# A nanobody against S-adenosylmethionine decarboxylase proenzyme

The target is S-adenosylmethionine decarboxylase proenzyme from Pseudomonadota.

Target sequence: MDFTGTHLLIDLFGCHGLDDIEVVEATLRETVAAAGATLLELRLHGFGKGQGVTGVAMLAESHISIHTWPEKDYAAADIFLCGRRHDLDAALKALASGLTAERYTEQRLQRGYGVEVPVG

Starting nanobody, numbered sequentially along its chain: QVQLVESGGGLVQAGDSLTLSCAASGRLSDIYSMGWFRQHPGKEREFVASINLLVGSTYYADSVKGRFTISRDDVKNMVYLQMNSLKPEDTAVYYCAAAKGIIVDSGRRPLFYWGQGTQVTVSS

Nothing here is tested at the bench: all structures and effects on binding are computed.

## The binder's loops and the target's acidic residues

Round 1 makes N52→R + L54→Y + D105→N + R108→H in the starting design, our initial reference. Binder N52 hydrogen-bonds to target E30, L54 rests on target K93 and A94, D105 grazes target E22, and R108 forms a salt bridge with target D19. With these replacements, predicted binding is far poorer. R52 pairs with E30 and N105 makes a backbone hydrogen bond with E22, but Y54 loses touch and H108 gives up the D19 bridge. Those losses may outweigh the gains.

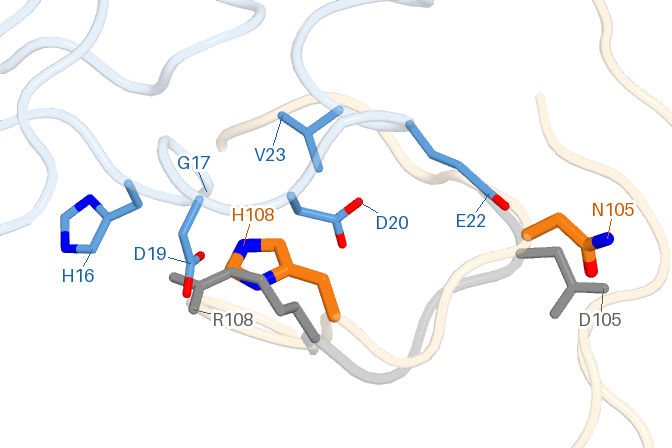
R108→H and D105→N near target D19, D20 and E22, with old side chains gray, new ones orange and target residues blue. Throughout, dashed lines are the polar contacts of just the one model drawn; only those that persist from model to model count as bonds in the text.

Round 2 tries Y59→G + K100→H + G101→L + I102→N. Y59 touches target A26 and hydrogen-bonds to E30, K100 and G101 skim target S97 and T100, and I102 lies against target V23, A26, E30 and G98. Per the model, affinity probably drops sharply. No reliable pose emerges, perhaps because glycine and asparagine remove nonpolar surface that covered A26.

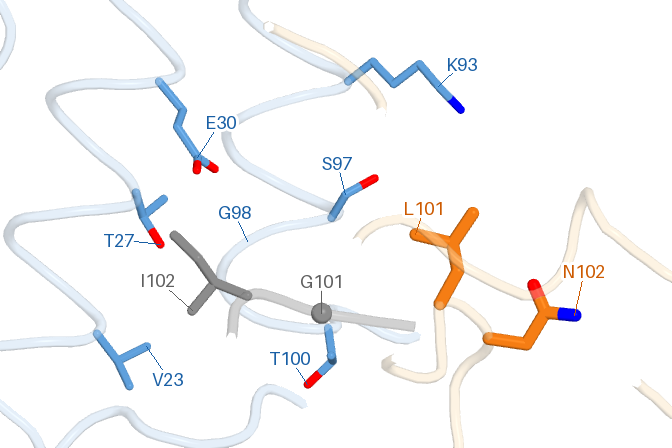
I102→N and G101→L, overlaid on the earlier pose, near target V23, E30 and G98.

Round 3 makes Y32→A + L54→M + D105→Y + S106→K. Y32 hydrogen-bonds to target E30 and touches A94, S97 and G98, next to where L54 sits. D105 brushes target E22, and S106 hydrogen-bonds to target D20. The model suggests much lower affinity and cannot place the binder confidently. Alanine cannot replace tyrosine's hydrogen bond, one possible cause.

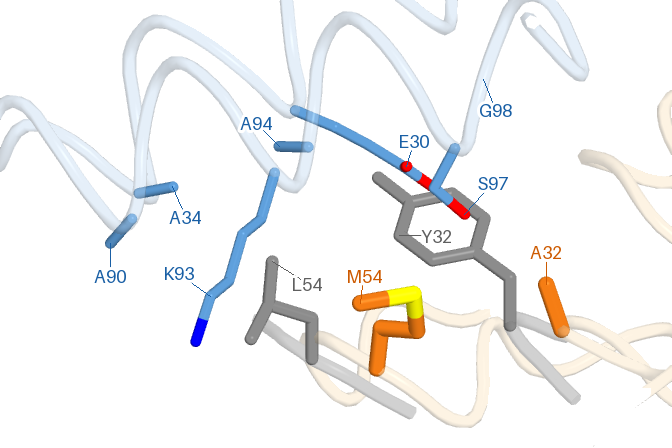
Y32→A and L54→M near target E30, K93 and A94.

Round 4 tests Y32→S + L54→Y + S106→Y + L111→H, revisiting the contacts with target E30, A94 and D20; L111 has no steady partner. Predicted affinity is flagged as steeply down, with the pose unresolved. Serine has a hydroxyl but may be too short to reach E30 from position 32.

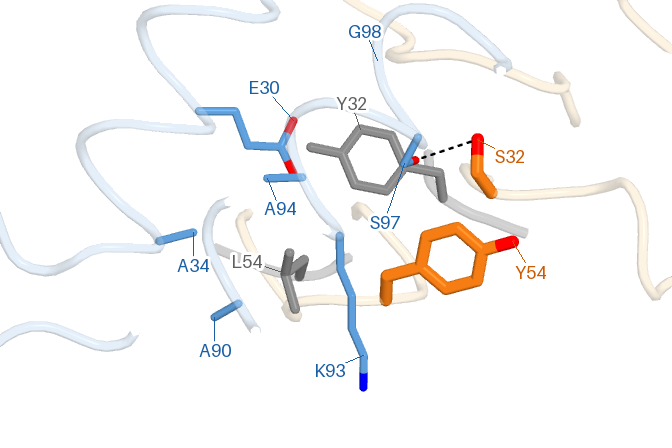
Y32→S and L54→Y near target E30, A94 and S97.

Round 5 makes N52→S + S106→T + P110→R. N52 and S106 hydrogen-bond to target E30 and D20 respectively, while P110 makes no lasting contact. Carrying these replacements, the binder is predicted to bind better, and it becomes the reference. S52 keeps the E30 bond, and binder S57 now touches E30 too. T106 bonds to both D20 and E22, while R110 stays free. Compact hydroxyl side chains plausibly suit these carboxylates, though no replacement is isolated.

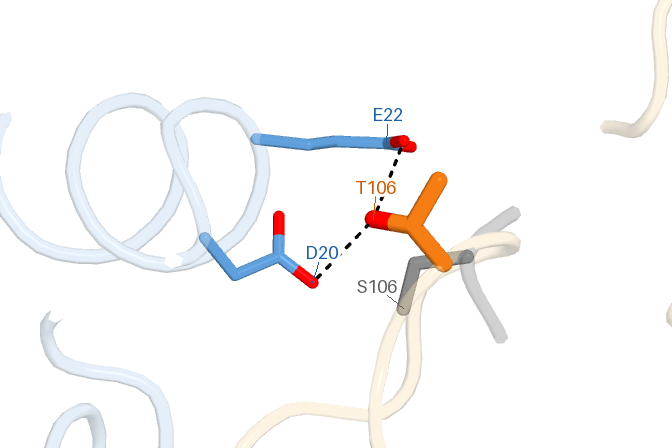
S106→T beside target D20 and E22.

## CDR1, CDR3 and the target's helices

Round 6 tries Y32→R + L54→Y + Y59→K + I102→V. Both tyrosines hydrogen-bond to target E30, L54 meets K93 and A94, and I102 touches A26, T27, E30 and G98. The change is expected to hurt binding badly. R32 gains a salt bridge with E30, Y54 lies along K93, A94 and S97, and V102 meets V23 and A26, but K59 loses steady contact. Positive charge near E30 may not make up for the missing Y59.

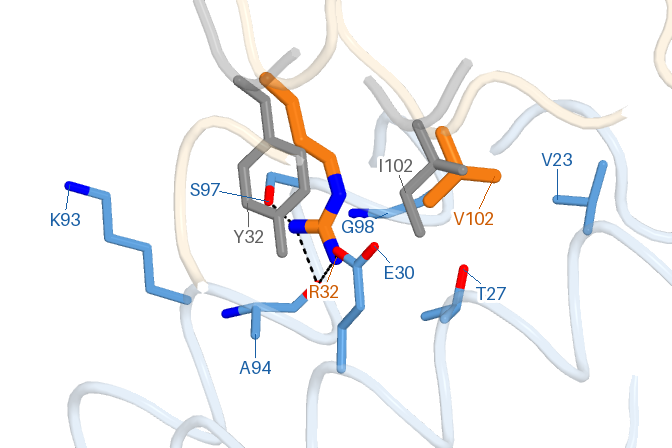
Y32→R and I102→V near target V23, E30 and S97.

Round 7 makes Y32→H + I102→V. Y32 touches target E30, A94 and S97, and I102 covers the patch around target A26. If both are replaced, binding is likely to be better, and this design becomes the reference. H32 hydrogen-bonds to E30 and S97, and V102 fits against V23, A26 and G98, although binder V55 lets go of target A33. Histidine's ring nitrogens may suit the gap between the two polar partners. Valine also appears in round 6, so it does not guarantee a gain.

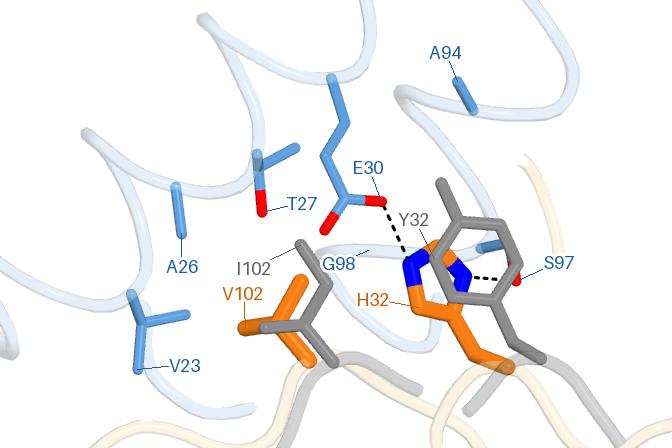
I102→V and Y32→H near target V23, A26, E30 and S97.

Round 8 tests H32→S + L54→Q + D105→K. H32 links target E30 and S97, L54 leans on K93 and A94, and D105 grazes E22. Per the model, affinity probably falls a long way. The pose is uncertain, again consistent with serine being too short at 32.

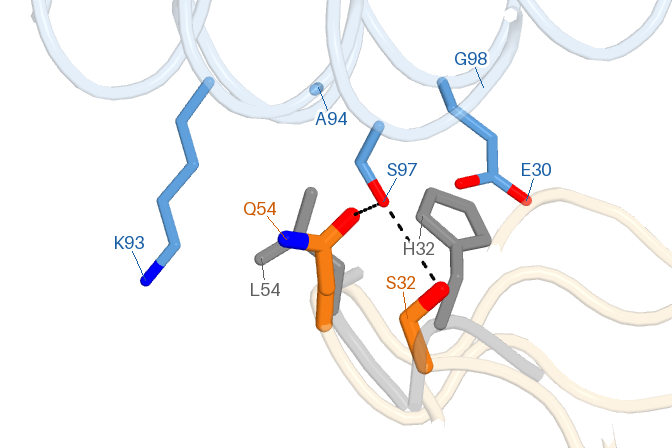
H32→S and L54→Q near target E30, A94 and S97.

Round 9 makes K100→Y + D105→R. K100 only brushes target S97 and T100, as D105 does target E22. The model suggests affinity stays about where it was, so the reference stands. Y100 remains marginal, while R105 forms a salt bridge with E22. The contacts do not explain why that bridge brings no net gain.

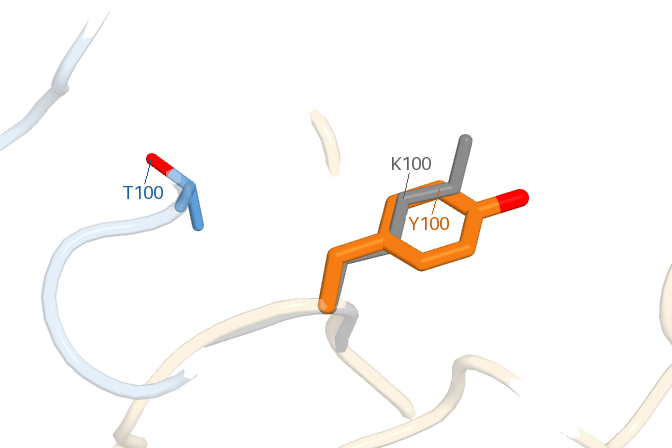
Binder K100→Y beside target T100.

Round 10 tries L54→V + G101→N + V104→F. L54 touches target K93 and A94, G101 skims S97, G98 and T100, and V104 sits against E22 and V23. The affinity forecast is far down, without a dependable pose. Larger side chains at 101 and 104 may crowd CDR3 against the helices.

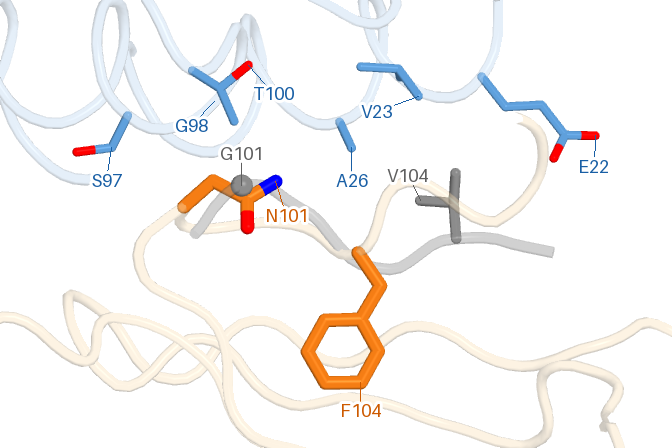
G101→N and V104→F near target E22, V23 and G98.

## CDR2 and CDR3 around target A26 and E30

Round 11 makes S57→L + V102→P. S57 touches target E30, and V102 touches V23, A26 and G98. Carrying this pair, the binder is predicted to bind much like the reference, which stays. L57 extends to target R29 and P102 keeps valine's partners, while binder V104 loses target V23. Both positions seem to tolerate these nonpolar shapes.

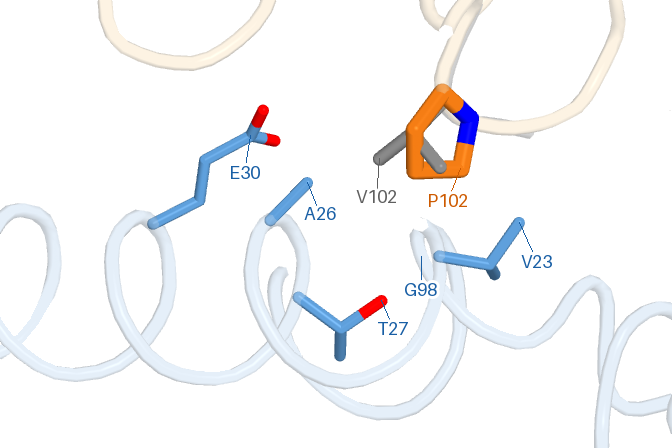
V102→P near target V23, A26 and G98.

Round 12 tests H32→Y + S52→H + L54→A. H32 and S52 both hydrogen-bond to target E30, and L54 rests on K93 and A94. The change is predicted to hurt binding greatly, leaving no trustworthy pose. Tyrosine 32 is accommodated in earlier references, so suspicion falls more on the bulkier 52 or the trimmed 54.

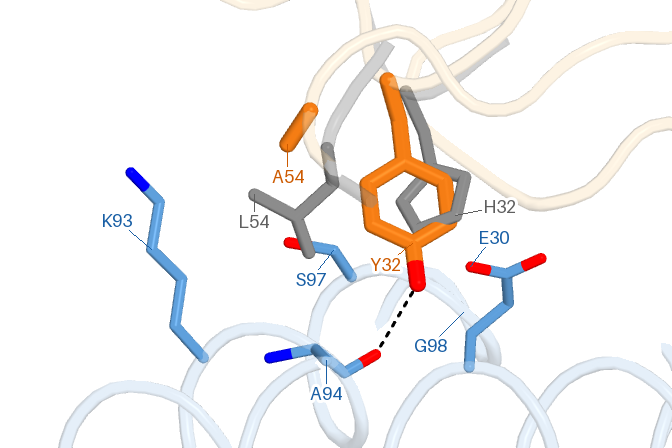
H32→Y and L54→A near target E30, K93 and A94.

Round 13 makes S52→N + L54→I + Y59→W + V102→A. S52 and Y59 bond to target E30, L54 meets K93 and A94, and V102 joins Y59 on A26. If these replacements are made, binding is likely to be far poorer. The model finds no convincing placement. Tryptophan lacks tyrosine's hydroxyl and alanine covers less surface than valine; either could contribute.

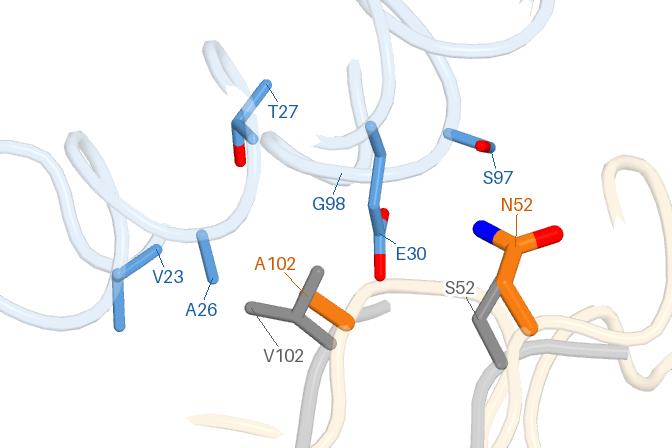
V102→A and S52→N near target V23, A26 and E30.

Round 14 tries S52→Y + S57→H + V104→H. Both serines contact target E30, and V104 lies against E22 and V23. Per the model, this probably lowers affinity severely, and the binder's position is unclear. Two rings in place of serines may overfill the space around E30.

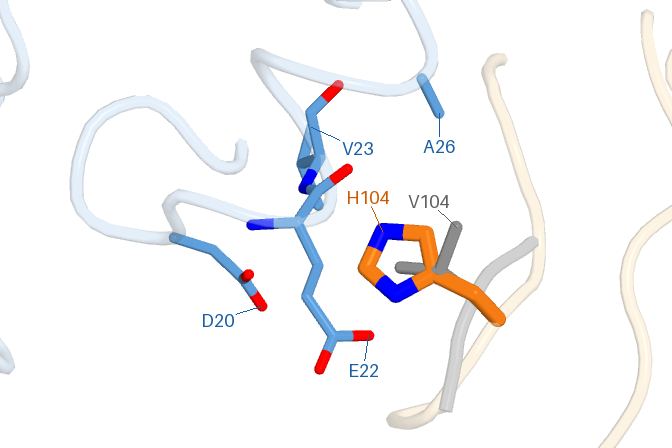
V104→H, overlaid on the earlier pose, near target E22 and V23.

Round 15 makes S52→I + Y59→F + R108→Q. S52 and Y59 hydrogen-bond to target E30, while R108 pairs with D19 and lies near the like-charged target K49. The model suggests far lower affinity and settles on no pose. Removing both hydroxyls and the positive charge probably leaves the target's acids short of partners.

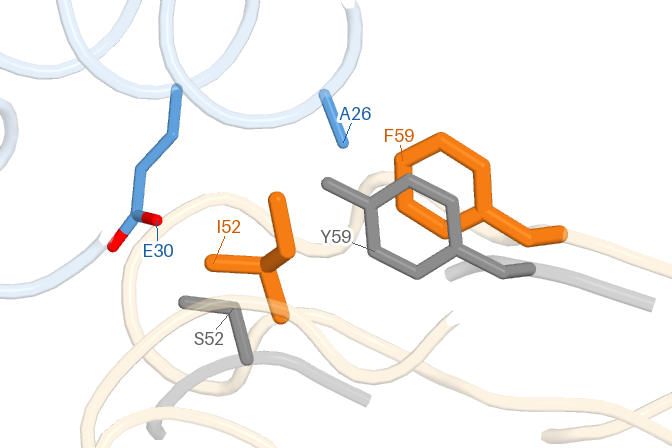
Y59→F and S52→I near target A26 and E30.

Round 16 tests Y59→R + G101→S + V104→I + R108→S. Y59 meets target A26 and E30, G101 skims S97, V104 meets E22 and V23, and R108 bridges to D19. Predicted affinity registers a large fall. The pose shifts: S101 bonds to the backbone of S97, but R59 only grazes A26, I104 and S108 lose contact, and H32 drops its E30 bond. Several anchors appear to give way together.

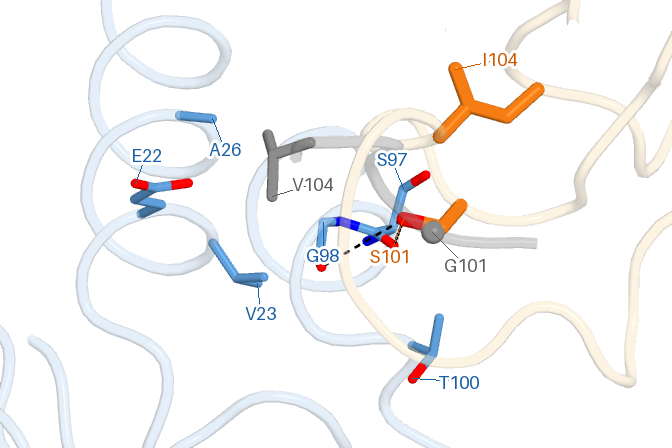
G101→S and V104→I near target E22, V23 and S97.

Round 17 makes L54→I + S57→I + D105→R + G107→S. L54 touches target K93 and A94, S57 touches E30, D105 grazes E22, and G107 grazes D20 and V23. Carrying these replacements, the binder is expected to bind better, and it becomes the reference. R105 bridges to E22, I57 lies against E30, and binder V55 regains target A33; I54 and S107 make only glancing contact. Since R105 brings no net gain in round 9, the benefit may involve a better-seated CDR2, but no replacement can be credited alone.

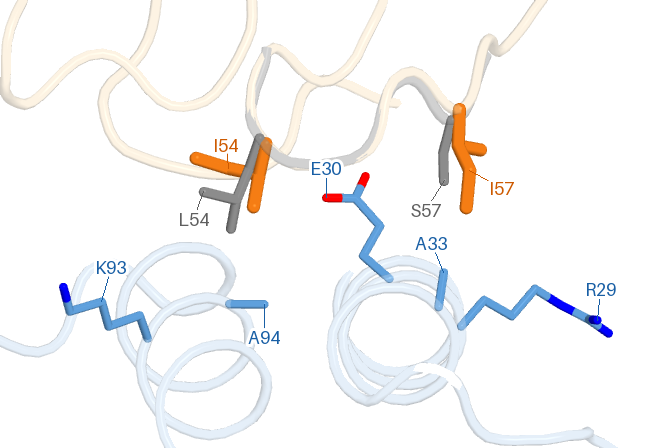
S57→I and L54→I near target E30, A33 and A94.

## What this target wants

The round 17 design is the best overall, with a confidently modelled interface and far better predicted binding than the start. It carries Y32→H + N52→S + L54→I + S57→I + I102→V + D105→R + S106→T + G107→S + P110→R.

Final sequence: QVQLVESGGGLVQAGDSLTLSCAASGRLSDIHSMGWFRQHPGKEREFVASISLIVGITYYADSVKGRFTISRDDVKNMVYLQMNSLKPEDTAVYYCAAAKGVIVRTSRRRLFYWGQGTQVTVSS

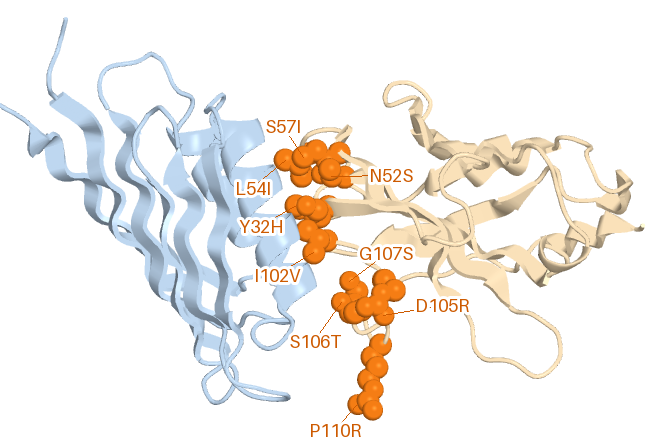
The final complex, with the target pale blue, the binder pale orange and side chains that differ from the start as orange spheres.

The predictions favor surrounding target E30 with hydrogen-bond donors of suitable reach: binder H32, which also bonds to target S97, a small S52, and Y59. They favor modest nonpolar side chains against the helices: binder V55 on target A33 and A34, I57 alongside E30, V102 on V23, A26 and G98, and V104 on E22 and V23. At the acidic patch, they favor binder R108 for target D19, T106 for D20 and R105 for E22, although that last bridge has no demonstrated benefit by itself.

The predictions argue against very small residues at binder position 32, bulk at 52, 101, 104 or 106, and giving up Y59 or R108. These cautions all come from combined replacements, so each is an inference. Above all, the modelled results discourage trading an established anchor for a new salt bridge.